Client: The target is human transcriptional regulator Kaiso.

Target sequence: GSMESRKLISATDIQYSGSLLNSLNEQRGHGLFCDVTVIVEDRKFRAHKNILSASSTYFHQLFSVAGQVVELSFIRAEIFAEILNYIYSSKIVRVRSDLLDELIKSGQLLGVKFIAELGVPLSQ

Starting minibinder: SPGGYDVDDPEMRRKLAKVFKKYEKALKEALRKGKPEEMEAVLDKIMEDTDDYDVQMVLLKMQILLVKGVKDAKKLKEIIEMILKEVAKQ

The two are predicted to dock like this:
Amino acid sequence: GSMESRKLISATDIQYSGSLLNSLNEQRGHGLFCDVTVIVEDRKFRAHKNILSASSTYFHQLFSVAGQVVELSFIRAEIFAEILNYIYSSKIVRVRSDLLDELIKSGQLLGVKFIAELGVPLSQ
Amino acid sequence: SPGGYDVDDPEMRRKLAKVFKKYEKALKEALRKGKPEEMEAVLDKIMEDTDDYDVQMVLLKMQILLVKGVKDAKKLKEIIEMILKEVAKQ
């Protein structure tokens, strides 16, 4: 046959990224394969360095050197928990409106693009 | 920057109008009734109906304005009315 008789097949699994992220979040919930502890105030958050560094320019820079325990002093634990939930779910779910300014500011400090961009004004 | 979320940008306005056109009646009704929960429901439906990241970001910012207080809700109304004007030009 001619080269024109061979067709290439393309397919996309539109659920793949969500399914993968859900699995990683389940791992986080059980502490499985977590390689970093992030301490915020008196709370400890177990997480995956590659997930944090891929989603946050702050953590990307921080984790470019070895480290298994880090402490953050510029963010409240409640706000970090919401940012971490976003990182592992792609969603901000039922966040109180009186926390939005603090969430946005903290997302800017952590370099979490989606959350930081919420702070850009819609108009003059 | 051409990648901004500025609703005063004519290109962004035409983009929003294209997506919002299907919901023109629902948006006008929600504005008239003045019930935030009805406006939120319409914005949620529009959010589900687009995969354009810039439009989704504008919609989320509009939802934030809806919940932050009376002054911000007035700003949201002005933005929706501006988008509806652009829809009417279609």

Consultant: All structures and binding outcomes here are computed predictions, and none has been measured.

Client: Is M62L likely to strengthen binding?

Consultant: No, it is probably neutral. Met62, in the binder's fourth helix, only grazes the target's Leu122, whereas leucine rests against it. That extra hydrophobic contact brings no evident gain, so the starting design remains the current lead.

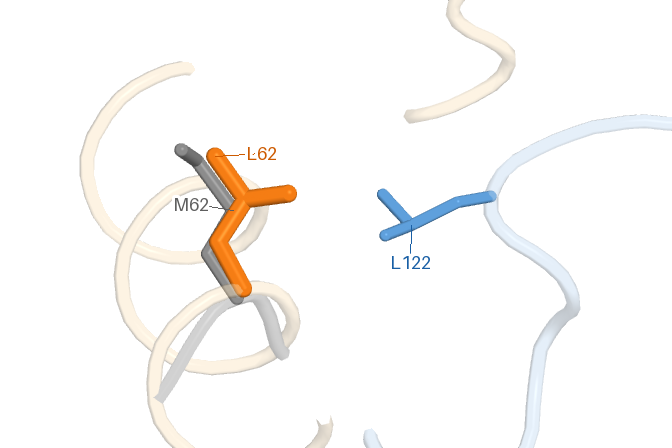
M62L beside the target's Leu122, with the old side chain gray, the new one orange and target residues blue. Only one of the repeated predictions is pictured each time, with dashes for its possible hydrogen bonds; the text goes by what most predictions agree on, which may be fewer bonds.

Client: Can I order M57N without worrying about losing binding?

Consultant: No, predicted binding drops sharply. Met57, also in the binder's fourth helix, lies against the target's Phe114, Glu117 and Leu118. With asparagine there is no reliable model of the complex. A short polar side chain probably cannot replace methionine's long reach across this largely hydrophobic patch.

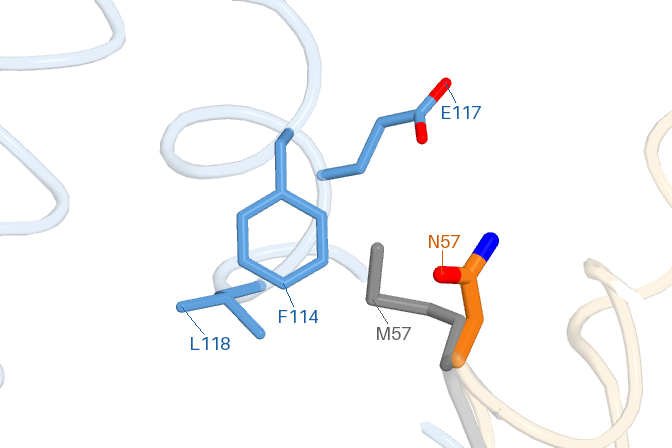
M57N overlaid on the earlier pose, with the target's Phe114, Glu117 and Leu118.

Client: How does L60M affect recognition of the target?

Consultant: Recognition is predicted to suffer. The binder's Leu60, about a helical turn beyond Met57, touches both Phe114 and Leu118 on the target. Methionine keeps Leu118 but loses Phe114, which suggests that covering the aromatic ring matters. We keep leucine.

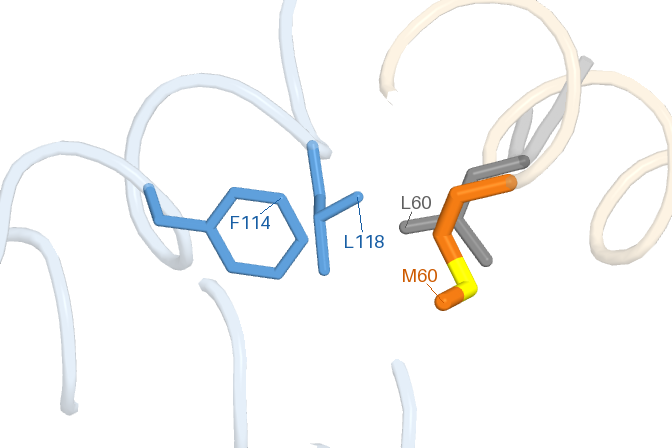
L60M with the target's Phe114 and Leu118.

Client: Is K61E likely to improve binding?

Consultant: No, it probably weakens it greatly. Lys61, in the binder's fourth helix, hydrogen-bonds to the target's backbone at Glu117, Leu118 and Val120, and lies against Leu118 and Leu122. This is where a target helix ends, and such sites expose carbonyl oxygens that suit a positive amine. Glutamate would offer them a negative charge and no donor, which may be why no convincing pose emerges.

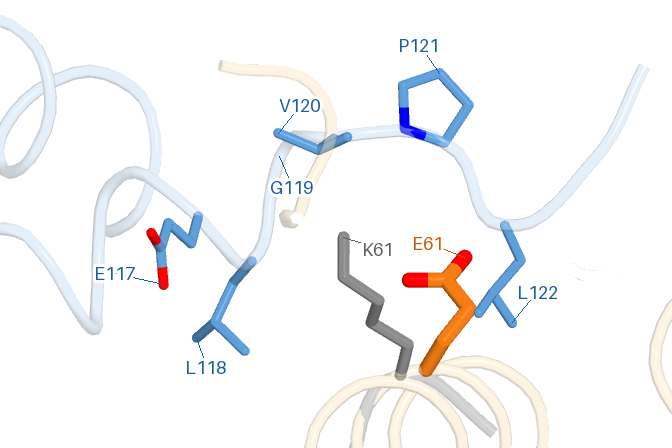
K61E overlaid on the earlier pose, with the target's Glu117 through Leu122.

Client: Can I order Y5L without losing binding?

Consultant: Yes, binding is predicted to improve. Tyr5, in the binder's N-terminal loop, touches and hydrogen-bonds to the target's Glu117. Leucine keeps the contact without the bond, and the binder's Tyr53 also loses its hydrogen bond to Glu117. Meanwhile the binder's Lys61 gains packing and a salt bridge with that glutamate. The smaller residue may let these neighbors settle more favorably. This mutant becomes the current lead.

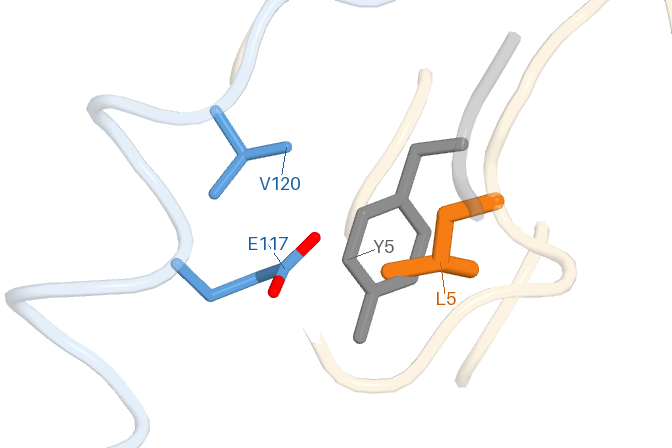
Y5L with the target's Glu117 and Val120.

Client: Could you help me understand what V58A does to recognition?

Consultant: Recognition looks essentially the same in the prediction. Val58, in the binder's fourth helix, sits against the target's Leu122, which alanine hardly reaches. However, the binder's Met62 now meets Leu122 and its Ile79 meets the target's Ser123, perhaps making up the difference. The current lead keeps valine.

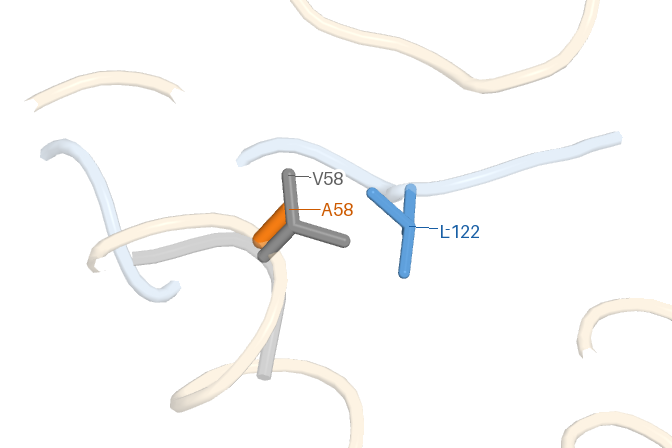
V58A beside the target's Leu122.

Client: Is I64F likely to strengthen binding?

Consultant: No, it probably weakens it. Ile64, further along the binder's fourth helix, nestles against the target's Leu100 and Leu118. Phenylalanine touches the same residues, so the contacts alone don't explain the loss. A broad, flat ring may fit between these leucines less well than isoleucine does. We leave it out.

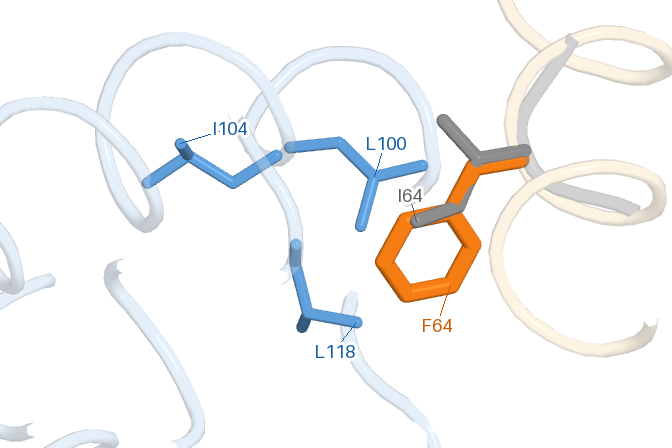
I64F with the target's Leu100, Ile104 and Leu118.

Client: Can I order D8T and expect to keep binding?

Consultant: No, binding likely drops. In the current lead, Asp8 in the binder's N-terminal loop hydrogen-bonds to the backbone of the target's Gln124. Threonine merely touches that residue.

The loop also rearranges. The binder's Val7 loses its backbone hydrogen bond with the target's Leu122, while Leu5 leaves the target's Glu117 and bonds to the backbone of its Ser123. The binder's Lys61 loses its salt bridge too. New contacts from binder Asp6 to target Ser123, and binder Tyr53 to target Phe114, apparently don't compensate. Aspartate stays, and may help hold the loop in register.

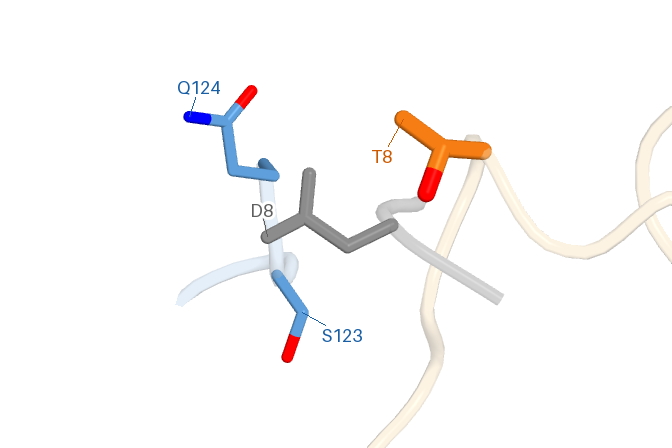
D8T with the target's Ser123 and Gln124.

Client: What effect does L60W have on recognition?

Consultant: Recognition is predicted to improve. The binder's Leu60 touches the target's Phe114 and Leu118, while tryptophan touches just Phe114. Its large aromatic surface probably makes a better partner for that ring, enough to outweigh losing Leu118. This fits L60M, which gave up Phe114 and fared worse. The current lead now carries Y5L and L60W.

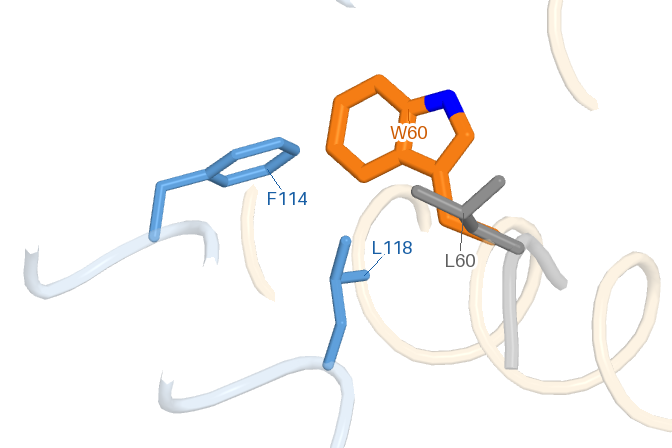
L60W with the target's Phe114 and Leu118.

Client: Is M57L likely to improve binding?

Consultant: No, it probably weakens it severely. In the current lead, the binder's Met57 rests on the target's Phe114 and Glu117, and with leucine the complex has no dependable pose. Being hydrophobic is evidently not enough. Leucine is shorter and branched, so the site may need methionine's slim, flexible shape.

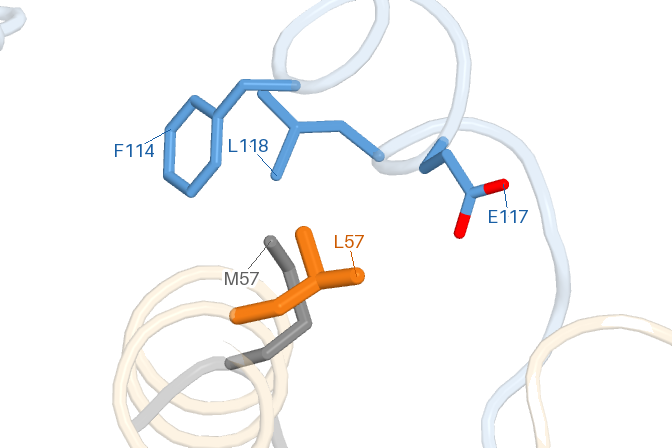
M57L overlaid on the earlier pose, with the target's Phe114, Glu117 and Leu118.

Client: Can I order M57R without risking binding?

Consultant: No, predicted binding falls steeply, again without a credible pose. Arginine is long and could in principle pair with the target's Glu117, but it would also put a bulky charged group where the binder's Met57 meets the target's Phe114. Together with asparagine and leucine, this suggests a need for a side chain that is both nonpolar and unbranched. Methionine stays.

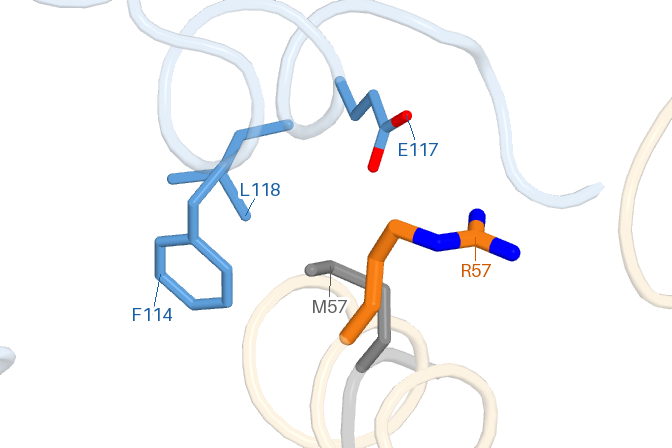
M57R overlaid on the earlier pose, with the target's Phe114, Glu117 and Leu118.

Client: How does W60A change recognition?

Consultant: Predicted recognition suffers badly. The binder's Trp60 lies against the target's Phe114, whereas alanine only skims Phe114 and Leu118. The binder's Tyr53 picks up Phe114 and its Met57 picks up Leu118, but its Asp8 loses the hydrogen bond to the target's Gln124. The neighbors seem unable to replace a large side chain on Phe114, so we keep tryptophan.

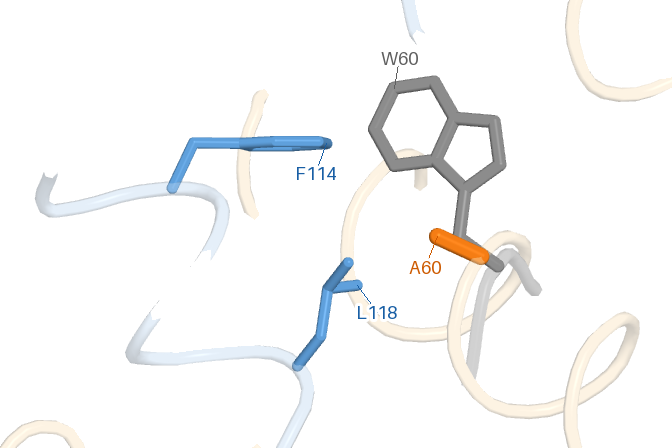
W60A with the target's Phe114 and Leu118.

Client: Is I64V likely to strengthen binding?

Consultant: No, it probably weakens it a great deal. Valine is only one carbon smaller than the binder's Ile64, yet no trustworthy pose is found. That carbon may be needed to reach the target's Leu100 and Leu118. Since the larger phenylalanine also did worse, the fit seems sensitive to both size and shape.

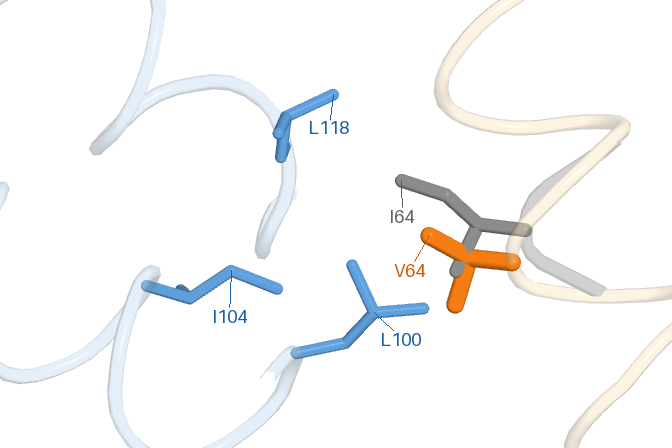
I64V with the target's Leu100, Ile104 and Leu118.

Client: Can I order D8N without worrying about binding?

Consultant: No, binding is expected to drop sharply, and the model cannot place the binder with confidence. Asparagine is about the size of the binder's Asp8 but lacks its charge. A carboxylate is a stronger hydrogen-bond acceptor than an amide, so the link to the backbone of the target's Gln124 may depend on it.

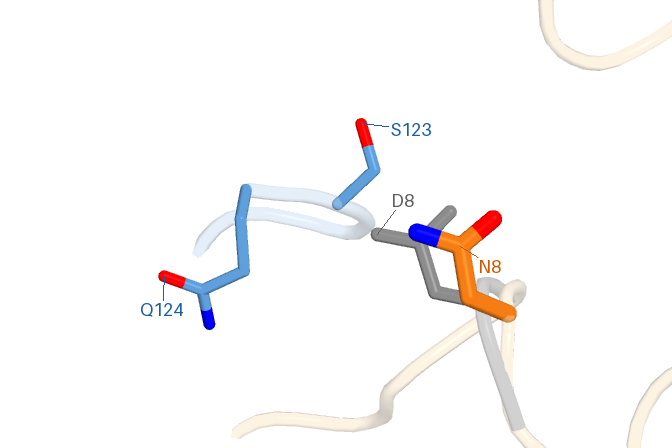
D8N overlaid on the earlier pose, with the target's Ser123 and Gln124.

Client: Could you explain the effect of D8G on recognition?

Consultant: Recognition suffers heavily in the prediction. Glycine loses the hydrogen bond from the binder's Asp8 to the target's Gln124 and scarcely contacts Ser123 or Gln124. The binder's loop shifts toward Ser123: Leu5 and Val7 form backbone hydrogen bonds with it, and Asp6 leans on it. Val7 gives up its bond to the target's Leu122, and the binder's Lys61 loses its packing and salt bridge with the target's Glu117. This resembles the threonine mutant and supports keeping aspartate as a likely anchor.

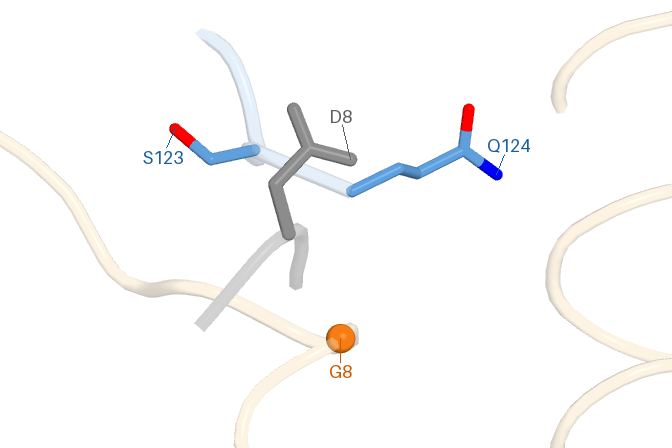
D8G with the target's Ser123 and Gln124.

Client: Is I64T likely to improve binding?

Consultant: No, it probably weakens it drastically, leaving no reliable pose. Threonine branches like the binder's Ile64, but it is as short as valine and would bring a hydroxyl toward the target's Leu100 and Leu118. Valine already fared very poorly, so lost bulk could explain this without any penalty for polarity. Isoleucine stays.

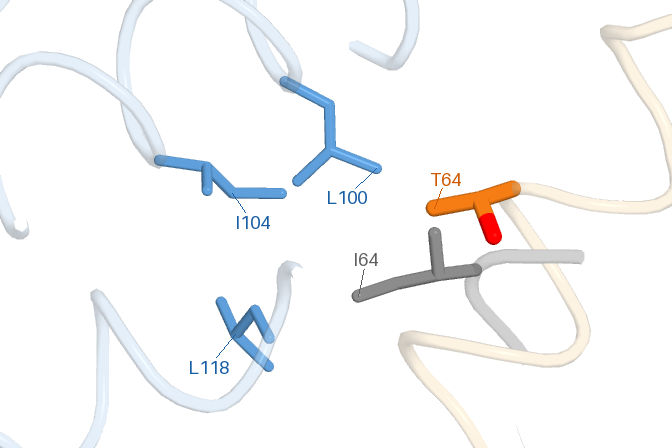
I64T overlaid on the earlier pose, with the target's Leu100, Ile104 and Leu118.

Client: Can I order K61Q without losing binding?

Consultant: No, binding likely drops a long way, with no convincing model of the complex. In the current lead, the binder's Lys61 hydrogen-bonds to the target's backbone at Glu117 and Val120, forms a salt bridge with Glu117, and lies along Glu117, Leu118 and Leu122. Glutamine can donate hydrogen bonds but is shorter and neutral. Taken with K61E, this suggests that lysine's reach, positive charge or both are needed.

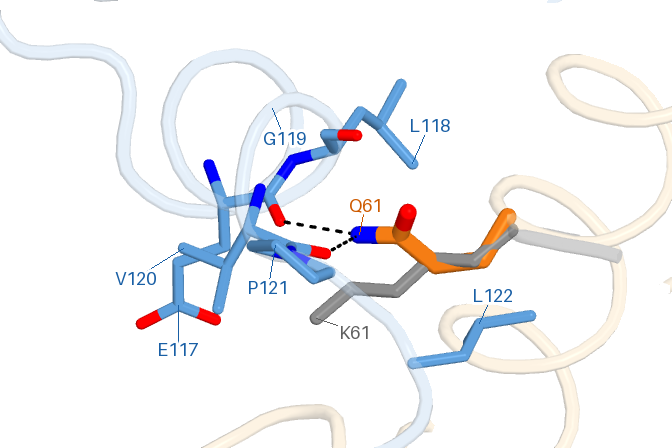
K61Q overlaid on the earlier pose, with the target's Glu117 through Leu122.

Client: What does D6E do to recognition?

Consultant: Recognition is predicted to improve. Asp6, in the binder's N-terminal loop, only brushes the target's Leu122, Ser123 and Gln124. The longer glutamate settles against Leu122 and forms a backbone-to-backbone hydrogen bond with it. The binder's Leu5 gains a backbone bond with the target's Pro121 and contacts with Pro121 and Ser123.

There are apparent costs: Glu6 sits near the target's negatively charged Glu117, and the binder's Lys61 loses its packing and salt bridge with Glu117. Closer pairing of the loop with the target's tail probably outweighs them. This mutant becomes the current lead.

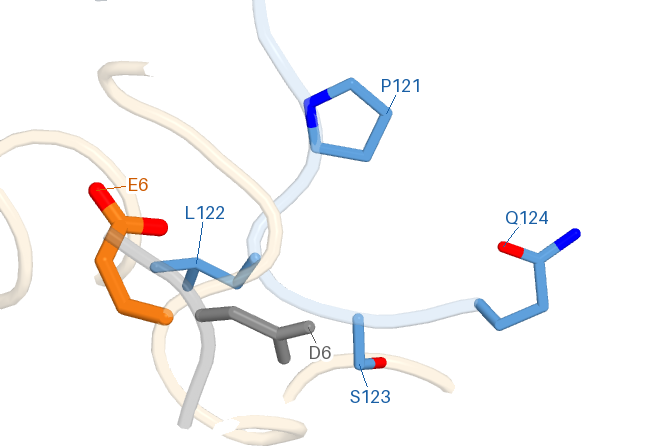
D6E with the target's Pro121, Leu122, Ser123 and Gln124.

Client: Which design comes out best overall?

Consultant: The one combining Y5L, D6E and L60W. It is predicted to bind far better than the starting design, and its interface is modelled with confidence.

Final sequence: SPGGLEVDDPEMRRKLAKVFKKYEKALKEALRKGKPEEMEAVLDKIMEDTDDYDVQMVLWKMQILLVKGVKDAKKLKEIIEMILKEVAKQ

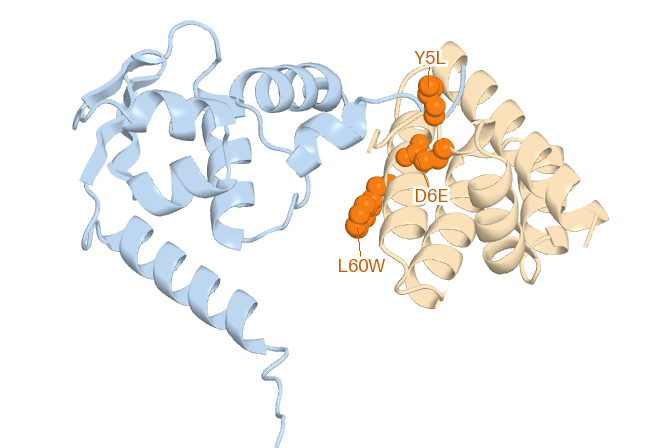
The final complex, with the target pale blue, the binder pale orange and side chains that differ from the start as orange spheres.

Client: So what does this target want from a binder?

Consultant: The predictions favor a closely fitted helix against the target's Leu100, Phe114 and Leu118. On the binder, that means slender methionine at 57, a large aromatic tryptophan at 60 to meet Phe114, and isoleucine at 64. Lysine at 61 supplies a long, positive hydrogen-bond donor to the target's backbone at Glu117 and Val120, though its salt bridge appears dispensable.

They also favor a binder loop that pairs with the target's tail from Pro121 to Gln124, with leucine at 5, glutamate at 6 and aspartate at 8. Binder positions 58 and 62 tolerated the mutations tried. The binder's Val7 and Ile79 contact the target's Leu122, its Val67 meets Ser97, and its Lys68 forms a salt bridge with Asp101, but none of these was mutated, so their importance is untested.

The predictions argue against shrinking binder positions 60 or 64, putting methionine at 60 or phenylalanine at 64, or removing the charge at 8 or 61. Even conservative swaps call for caution, since M57L, I64V and D8N each bring a large predicted loss.